User: How does this starting nanobody sit on its target, acetone carboxylase from Actinomycetes? The target sequence may be just one domain.

Target: MTELICSAKGCRSAADWALRWNNPRLHTPDRRKTWLACDSHRQHLEHFLGARSFLRETIPVADLTADD

Starting nanobody: QVQLVETGGGLVQAGGSLRLSCAASGRSISDYIMAWFRQAPGTEREFVALISIDRITVYADSVKGRFVISRDNDKNMAYLQMNSLKSEDTAIYYCGALDDDKDYKAEDPHEYAYWGQGTQVTVSS

Modelled complex:
Amino acid sequence: MTELICSAKGCRSAADWALRWNNPRLHTPDRRKTWLACDSHRQHLEHFLGARSFLRETIPVADLTADD
Amino acid sequence: QVQLVETGGGLVQAGGSLRLSCAASGRSISDYIMAWFRQAPGTEREFVALISIDRITVYADSVKGRFVISRDNDKNMAYLQMNSLKSEDTAIYYCGALDDDKDYKAEDPHEYAYWGQGTQVTVSS
Repeated sequence: MTELICSAKGCRSAADWALRWNNPRLHTPDRRKTWLACDSHRQHLEHFLGARSFLRETIPVADLTADD
Repeated sequence: QVQLVETGGGLVQAGGSLRLSCAASGRSISDYIMAWFRQAPGTEREFVALISIDRITVYADSVKGRFVISRDNDKNMAYLQMNSLKSEDTAIYYCGALDDDKDYKAEDPHEYAYWGQGTQVTVSS
């Protein structure tokens, strides 16, 4: 069983959210990277990515597929 | 656990060219953003160029149009072709490898875990 752990630095909490993002300077337009967030770090990570216009969607980790 | 070794530095006249090579071992560079930074005495390491795993390139404004970064994943090599060299290009040049999950801040030298020992480039007038 693969553990889904929050991407916040130093956090070891189970993640509830997947933040899908793209850095237009480094990524092709169709590429998606995924950060994982627990409930307590979700807004912080969303604000970090959103401030840079990197954030594309936030979905529950239960909605991740094999393609993700 | 990637080891990096730079070669190709030296003394060159202004207007000249050099090609730096970065040989990697321990792991394939195919999973890393590869970058060149440089450092003159009394300064911090300055971003020069990077090439992503998708071969997208980013250059510092000071070198844009003169330097070309490339990678050869089959040979586990990265390169920096430096043309039209100027005296302000004099520095120790470092090859760095960045884990792809750090690509939100790839121009920040503090995000890089792997560095070579550096190679001196000296541009004389």

Expert: All structures and binding effects here are computed predictions, not experimental findings. Numbering runs sequentially along each chain, without an antibody scheme.

The binder uses two loops. In CDR2, Leu50, Ile56 and Val58 rest against the target loop from Arg25 to Thr28, and Asp54 forms a salt bridge with target Arg31. In CDR3, Asp100, Asp103 and Glu107 pair with the target's positive side chains, while Tyr104 lies against target Trp21, Trp35 and Phe48. This design is the first baseline.

User: What would you expect from changing the binder's Asp54 to Arg?

Expert: Expect stronger binding, probably. The salt bridge to target Arg31 gives way to two arginines lying against each other. Arginines can stack despite their shared charge, but the contacts don't clearly explain the gain. This variant becomes the baseline.

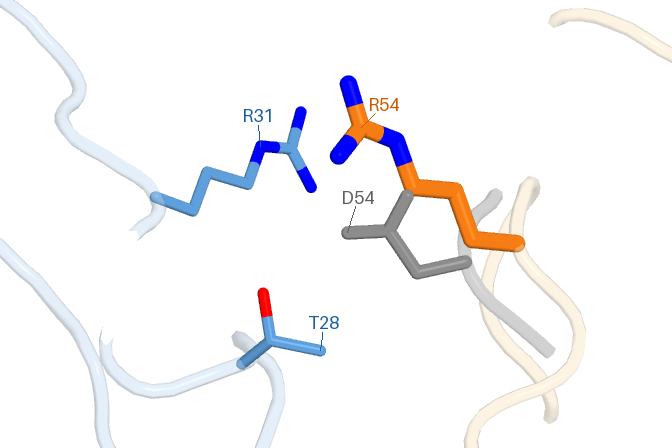
Asp54 to Arg near target Thr28 and Arg31, with the old side chain gray, the new one orange and target residues blue. Throughout, dashed lines are the polar contacts of just the one model drawn; only those that persist from model to model count as bonds in the text.

User: Does Asp103 to Ser, in CDR3, bring stronger binding than that baseline?

Expert: No, predicted binding weakens sharply. Asp103 makes a salt bridge with target Lys33, a hydrogen bond with His27 and a backbone hydrogen bond with Asn23. Serine is shorter and neutral, so probably cannot sustain that network, and the variant has no reliable placement on the target.

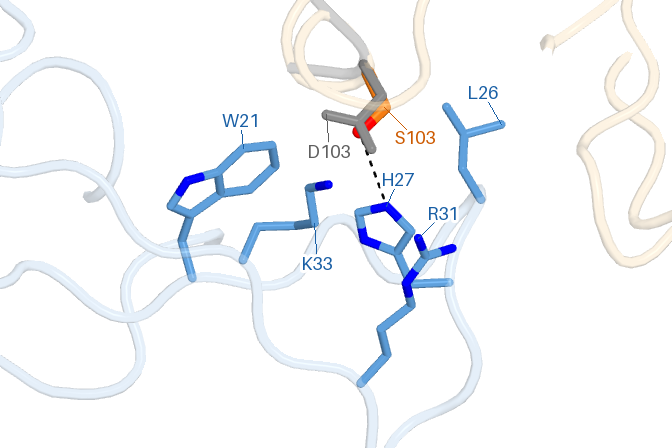
Asp103 to Ser, with target Trp21, His27 and Lys33.

User: Is Glu107 to Arg bad news for binding?

Expert: Yes, predicted binding suffers badly. This CDR3 glutamate forms a salt bridge with target Arg25. With arginine the binding arrangement becomes uncertain, plausibly because attraction turns into repulsion. The charge reversal that helps at binder position 54 does not transfer here.

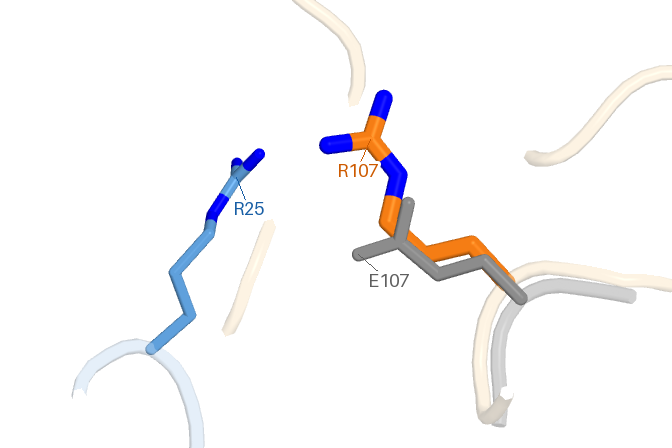
Glu107 to Arg beside target Arg25.

User: Does Asp100 to Tyr weaken binding?

Expert: Yes, the predicted loss is large. Asp100 bridges to both target Arg31 and Lys33, and has a backbone hydrogen bond with the latter. A bulky neutral ring likely suits this positive spot poorly, and no dependable complex emerges.

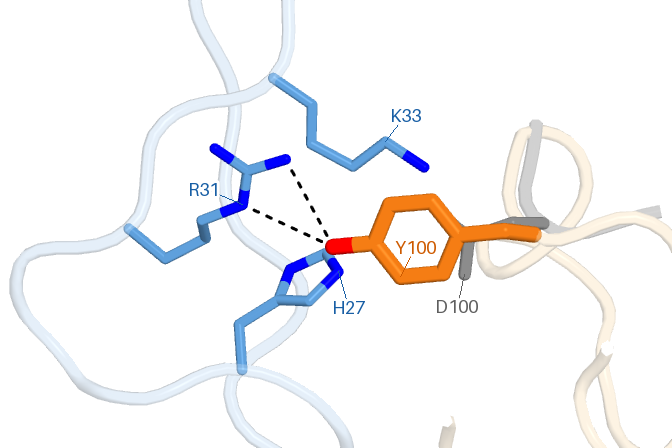
Asp100 to Tyr near target His27, Arg31 and Lys33.

User: Would Tyr104 to Trp tend to improve or spoil binding?

Expert: It tends to spoil it, in the prediction. Tyr104 nestles against the target's aromatic patch of Trp21, Trp35 and Phe48. Tryptophan is aromatic too, but its larger double ring may fit less well; the variant's position is too uncertain to tell.

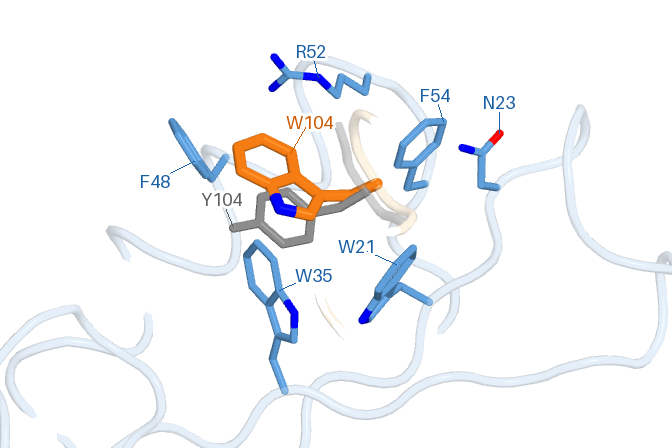
Tyr104 to Trp among target Trp21, Trp35 and Phe48.

User: Indicate whether Ile56 to Trp raises, lowers or preserves binding.

Expert: It lowers predicted binding greatly. In the baseline, this CDR2 isoleucine touches target Leu26 and His27. Tryptophan may be too bulky to sit against that loop, and the nanobody no longer docks convincingly.

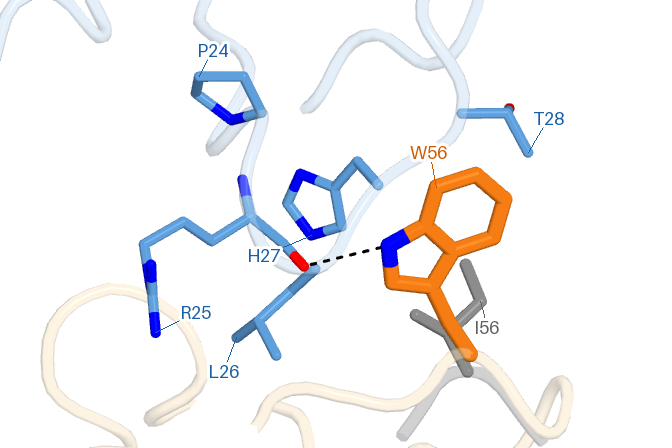
Ile56 to Trp along the target loop from Pro24 to Thr28.

User: What would you expect from Asp103 to Asn?

Expert: Expect much weaker binding. Asparagine keeps roughly aspartate's size and can hydrogen-bond, but cannot form the salt bridge with target Lys33. Even this close mimic leaves the complex ill-defined, which suggests the charge matters.

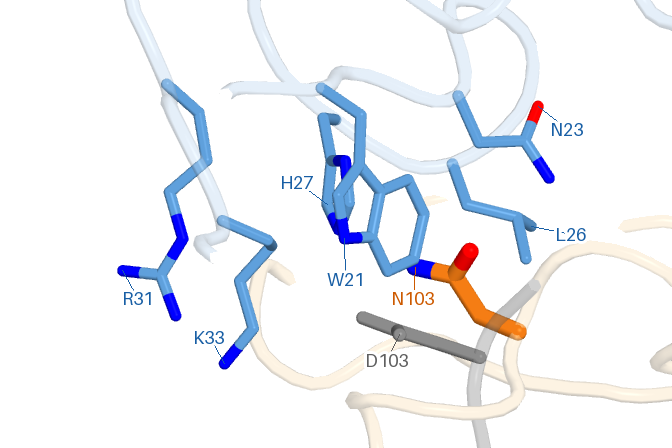
Asp103 to Asn near target Asn23, His27 and Lys33.

User: Does Leu50 to Tyr give stronger binding than the baseline?

Expert: No, computed binding falls steeply. Leu50, in CDR2, makes a nonpolar contact with target Leu26. Tyrosine's longer, rigid ring could crowd that spot, though there is no trustworthy structure of the variant to confirm it.

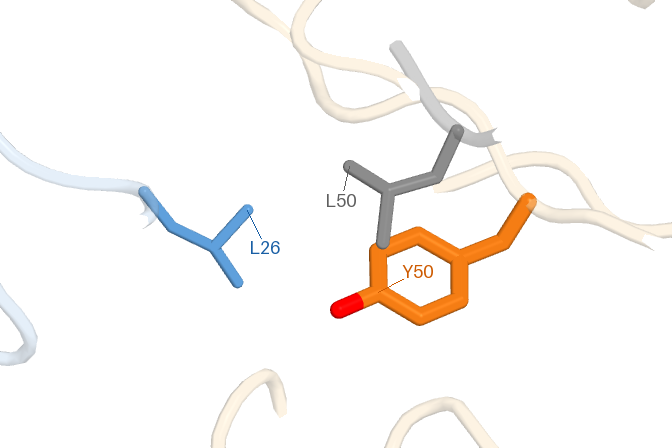
Leu50 to Tyr beside target Leu26.

User: Is Ile56 to Tyr bad news?

Expert: Yes, modelled binding suffers heavily. Isoleucine's fit against target Leu26 and His27 gives way to an uncertain arrangement, as with tryptophan. Large rings seem ill-suited to this position.

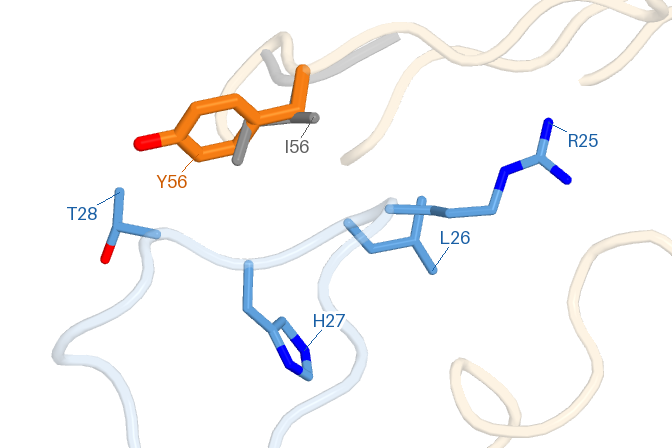
Ile56 to Tyr, with target Arg25, Leu26, His27 and Thr28.

User: Does Ile56 to Leu weaken binding?

Expert: Yes, it is predicted to, though less than the aromatic substitutions. Leucine still touches target Leu26 and His27, but the binder's Val58 loses its contact with Leu26. Leucine and isoleucine are the same size and branch differently, so exact shape appears to matter, even for a neighbor's fit.

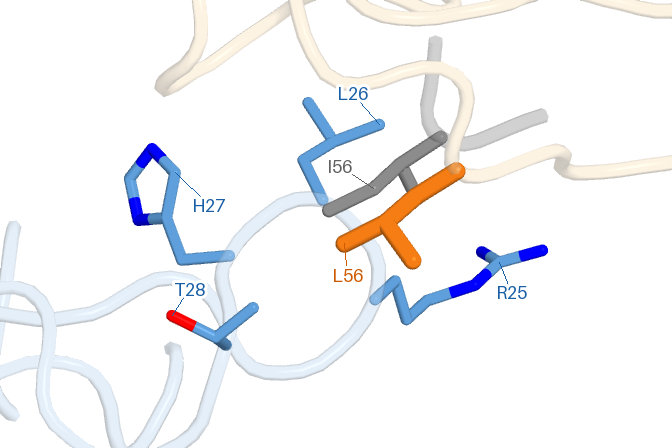
Ile56 to Leu against target Arg25, Leu26, His27 and Thr28.

User: Would Leu50 to Arg improve or spoil binding?

Expert: It is predicted to spoil it badly. A long, charged side chain replaces the nonpolar partner of target Leu26, and where the nanobody sits becomes unclear. Bulk could be the problem, as with tyrosine, and positive charge near target Arg25 might add to it.

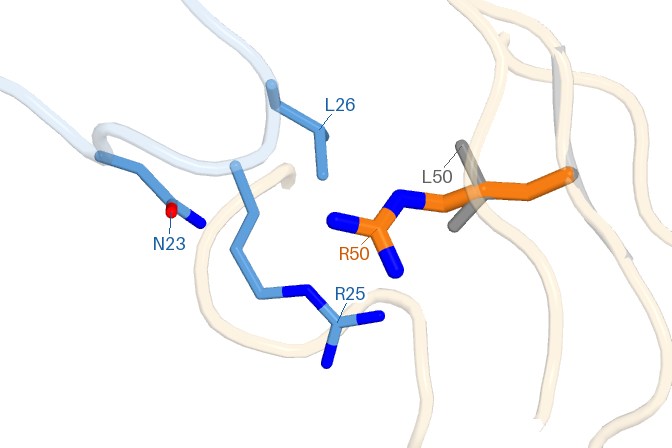
Leu50 to Arg, laid onto the earlier design's pose, with target Asn23, Arg25 and Leu26.

User: Does Asp103 to Leu raise, lower or preserve binding?

Expert: It lowers it sharply, by prediction. Leucine branches much like aspartate, but its side chain offers neither a hydrogen bond to target His27 nor a charge for Lys33. That probably explains why no credible complex forms.

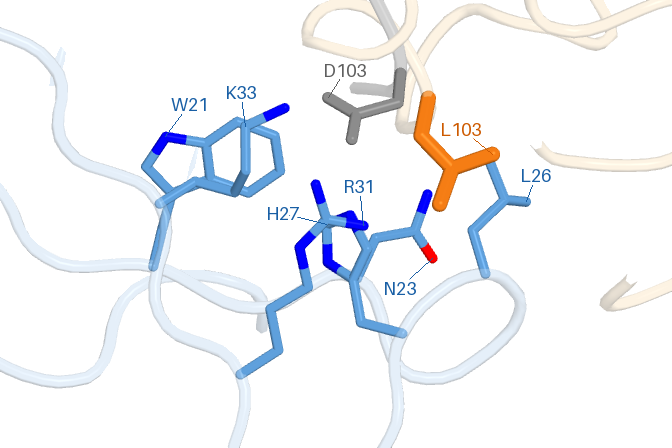
Asp103 to Leu, laid onto the earlier design's pose, with target Asn23, His27 and Lys33.

User: What would you expect from Asp103 to Glu?

Expert: Expect far weaker binding, with the docking in doubt. Glutamate keeps the negative charge but adds a carbon to the chain. Reaching target His27 and Lys33 while the backbone bonds to Asn23 seems to require aspartate's length as well as its charge.

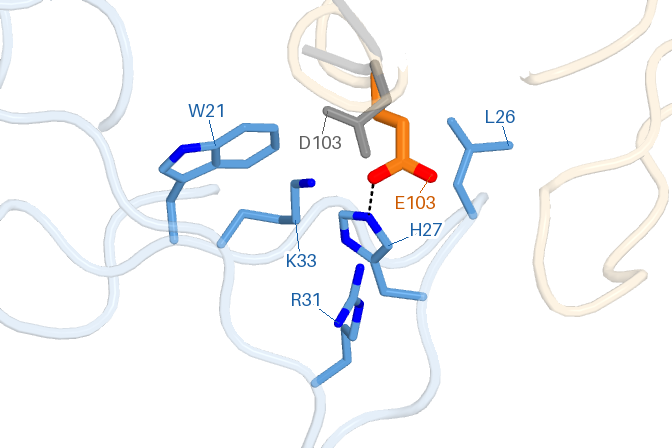
Asp103 to Glu near target Trp21, His27 and Lys33.

User: Does Lys105 to Gly bind more strongly than the baseline?

Expert: Yes, stronger binding is predicted. This CDR3 lysine touches target Phe48 but brings its positive charge near target Arg52. Glycine makes no lasting contact, so the gain may come from relieving repulsion, or from letting the loop bend more freely. The baseline now carries Arg54 and Gly105.

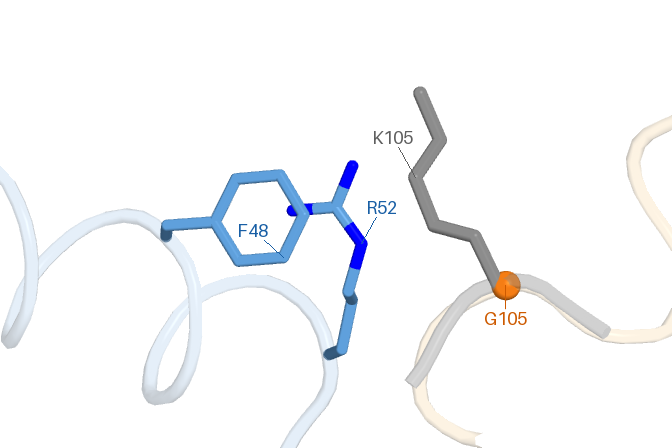
Lys105 to Gly near target Phe48 and Arg52.

User: Is Leu50 to Val bad news for binding?

Expert: No, good news: predicted binding rises. The shorter valine only grazes target Leu26, while the binder's Ser52 gains a contact with it. Less bulk may let CDR2 settle better around Leu26, consistent with the losses for tyrosine and arginine. Val50 joins the baseline.

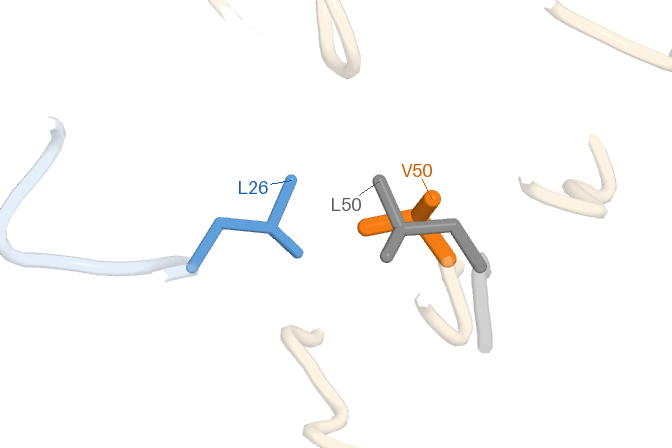
Leu50 to Val beside target Leu26.

User: Does Tyr104 to Leu weaken binding?

Expert: Yes, severely, in the prediction. In this baseline Tyr104 meets target Phe54 as well as Trp21, Trp35 and Phe48. Leucine is hydrophobic but lacks a broad, flat face for those rings, a likely reason the variant finds no clear seat.

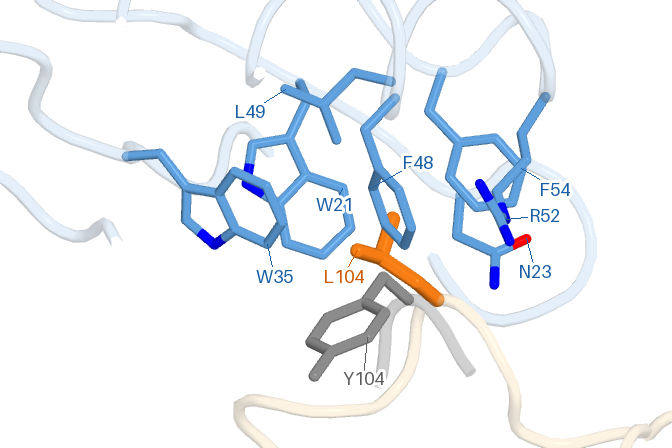
Tyr104 to Leu among target Trp21, Trp35, Phe48 and Phe54.

User: On the current baseline, would Asp103 to Leu improve or spoil binding?

Expert: It again spoils predicted binding badly and leaves the placement unresolved. Here Asp103 lies against target Lys33, besides bonding with it, His27 and Asn23. The gains elsewhere apparently cannot make up for disrupting that network.

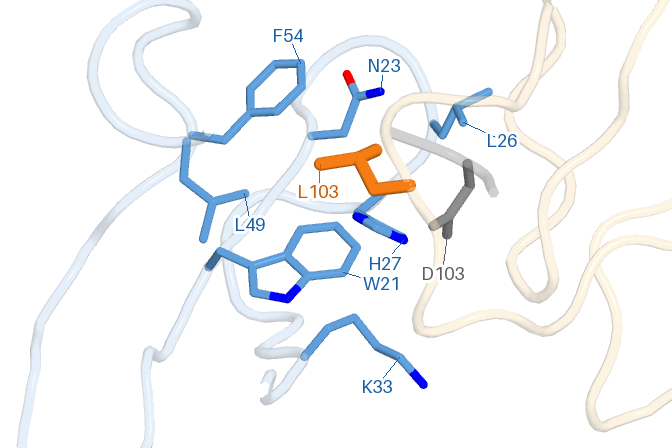
Asp103 to Leu, with target Trp21, Asn23, His27 and Lys33.

User: Indicate whether Tyr104 to Val raises, lowers or preserves binding.

Expert: It lowers computed binding greatly, with no well-defined complex. Valine is probably too small to span target Trp21, Trp35, Phe48 and Phe54. Together with leucine and tryptophan, it suggests the patch suits a ring of about tyrosine's size.

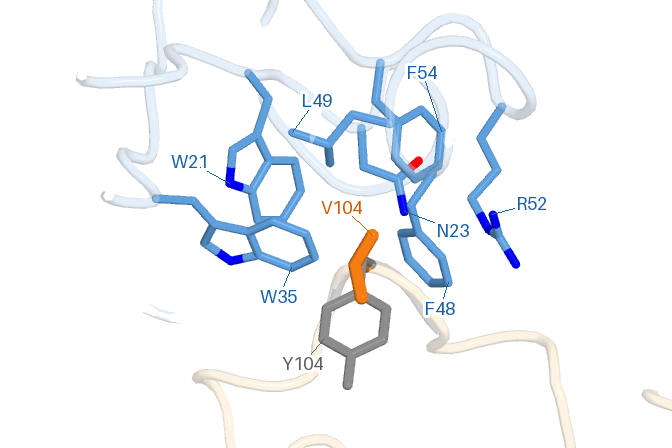
Tyr104 to Val facing target Trp21, Trp35, Phe48 and Phe54.

User: What would you expect from Arg55 to Gly?

Expert: Expect roughly unchanged binding. Neither arginine nor glycine at this CDR2 position keeps in touch with the target, which fits the neutral result. The baseline retains Arg55.

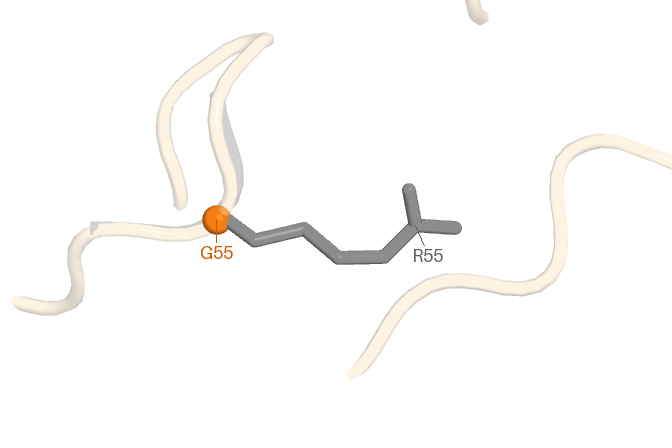
Arg55 to Gly, with no target residue close enough to be drawn.

User: Which design comes out best overall?

Expert: The one combining Asp54 to Arg, Lys105 to Gly and Leu50 to Val. It is predicted to bind far better than the start, with a confidently modelled interface.

Final nanobody: QVQLVETGGGLVQAGGSLRLSCAASGRSISDYIMAWFRQAPGTEREFVAVISIRRITVYADSVKGRFVISRDNDKNMAYLQMNSLKSEDTAIYYCGALDDDKDYGAEDPHEYAYWGQGTQVTVSS

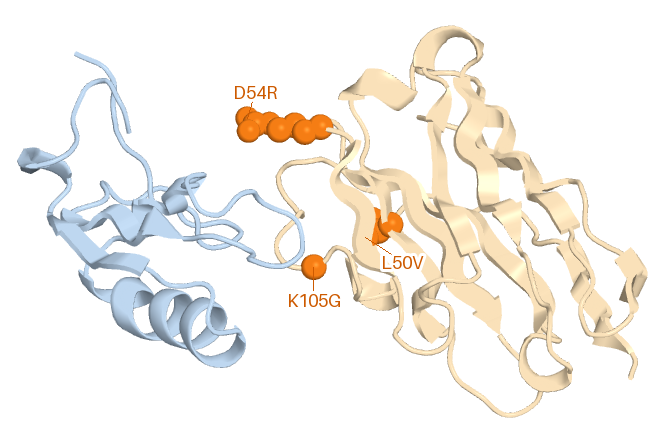
The whole final complex, with the target pale blue, the binder pale orange and side chains that differ from the start as orange spheres.

User: So what does this target want from a binder?

Expert: The predictions favor a CDR3 with well-placed acids and an aromatic ring: Asp100 for target Arg31 and Lys33, Asp103 for His27 and Lys33, Glu107 for Arg25, and Tyr104 for Trp21, Trp35, Phe48 and Phe54. Even close substitutes at binder positions 103 and 104 fare worse.

In CDR2 they favor compact side chains around target Leu26: Ser52, Ile56 and Val58 in contact, and the small Val50 leaving room. The binder's Tyr59 adds a backbone hydrogen bond to target Arg25.

They disfavor large side chains at binder positions 50 and 56, loss of the CDR3 acids, and lysine at 105 near target Arg52, where glycine does better. Charge still needs judging site by site, since the binder's Arg54 is favored over aspartate even beside target Arg31.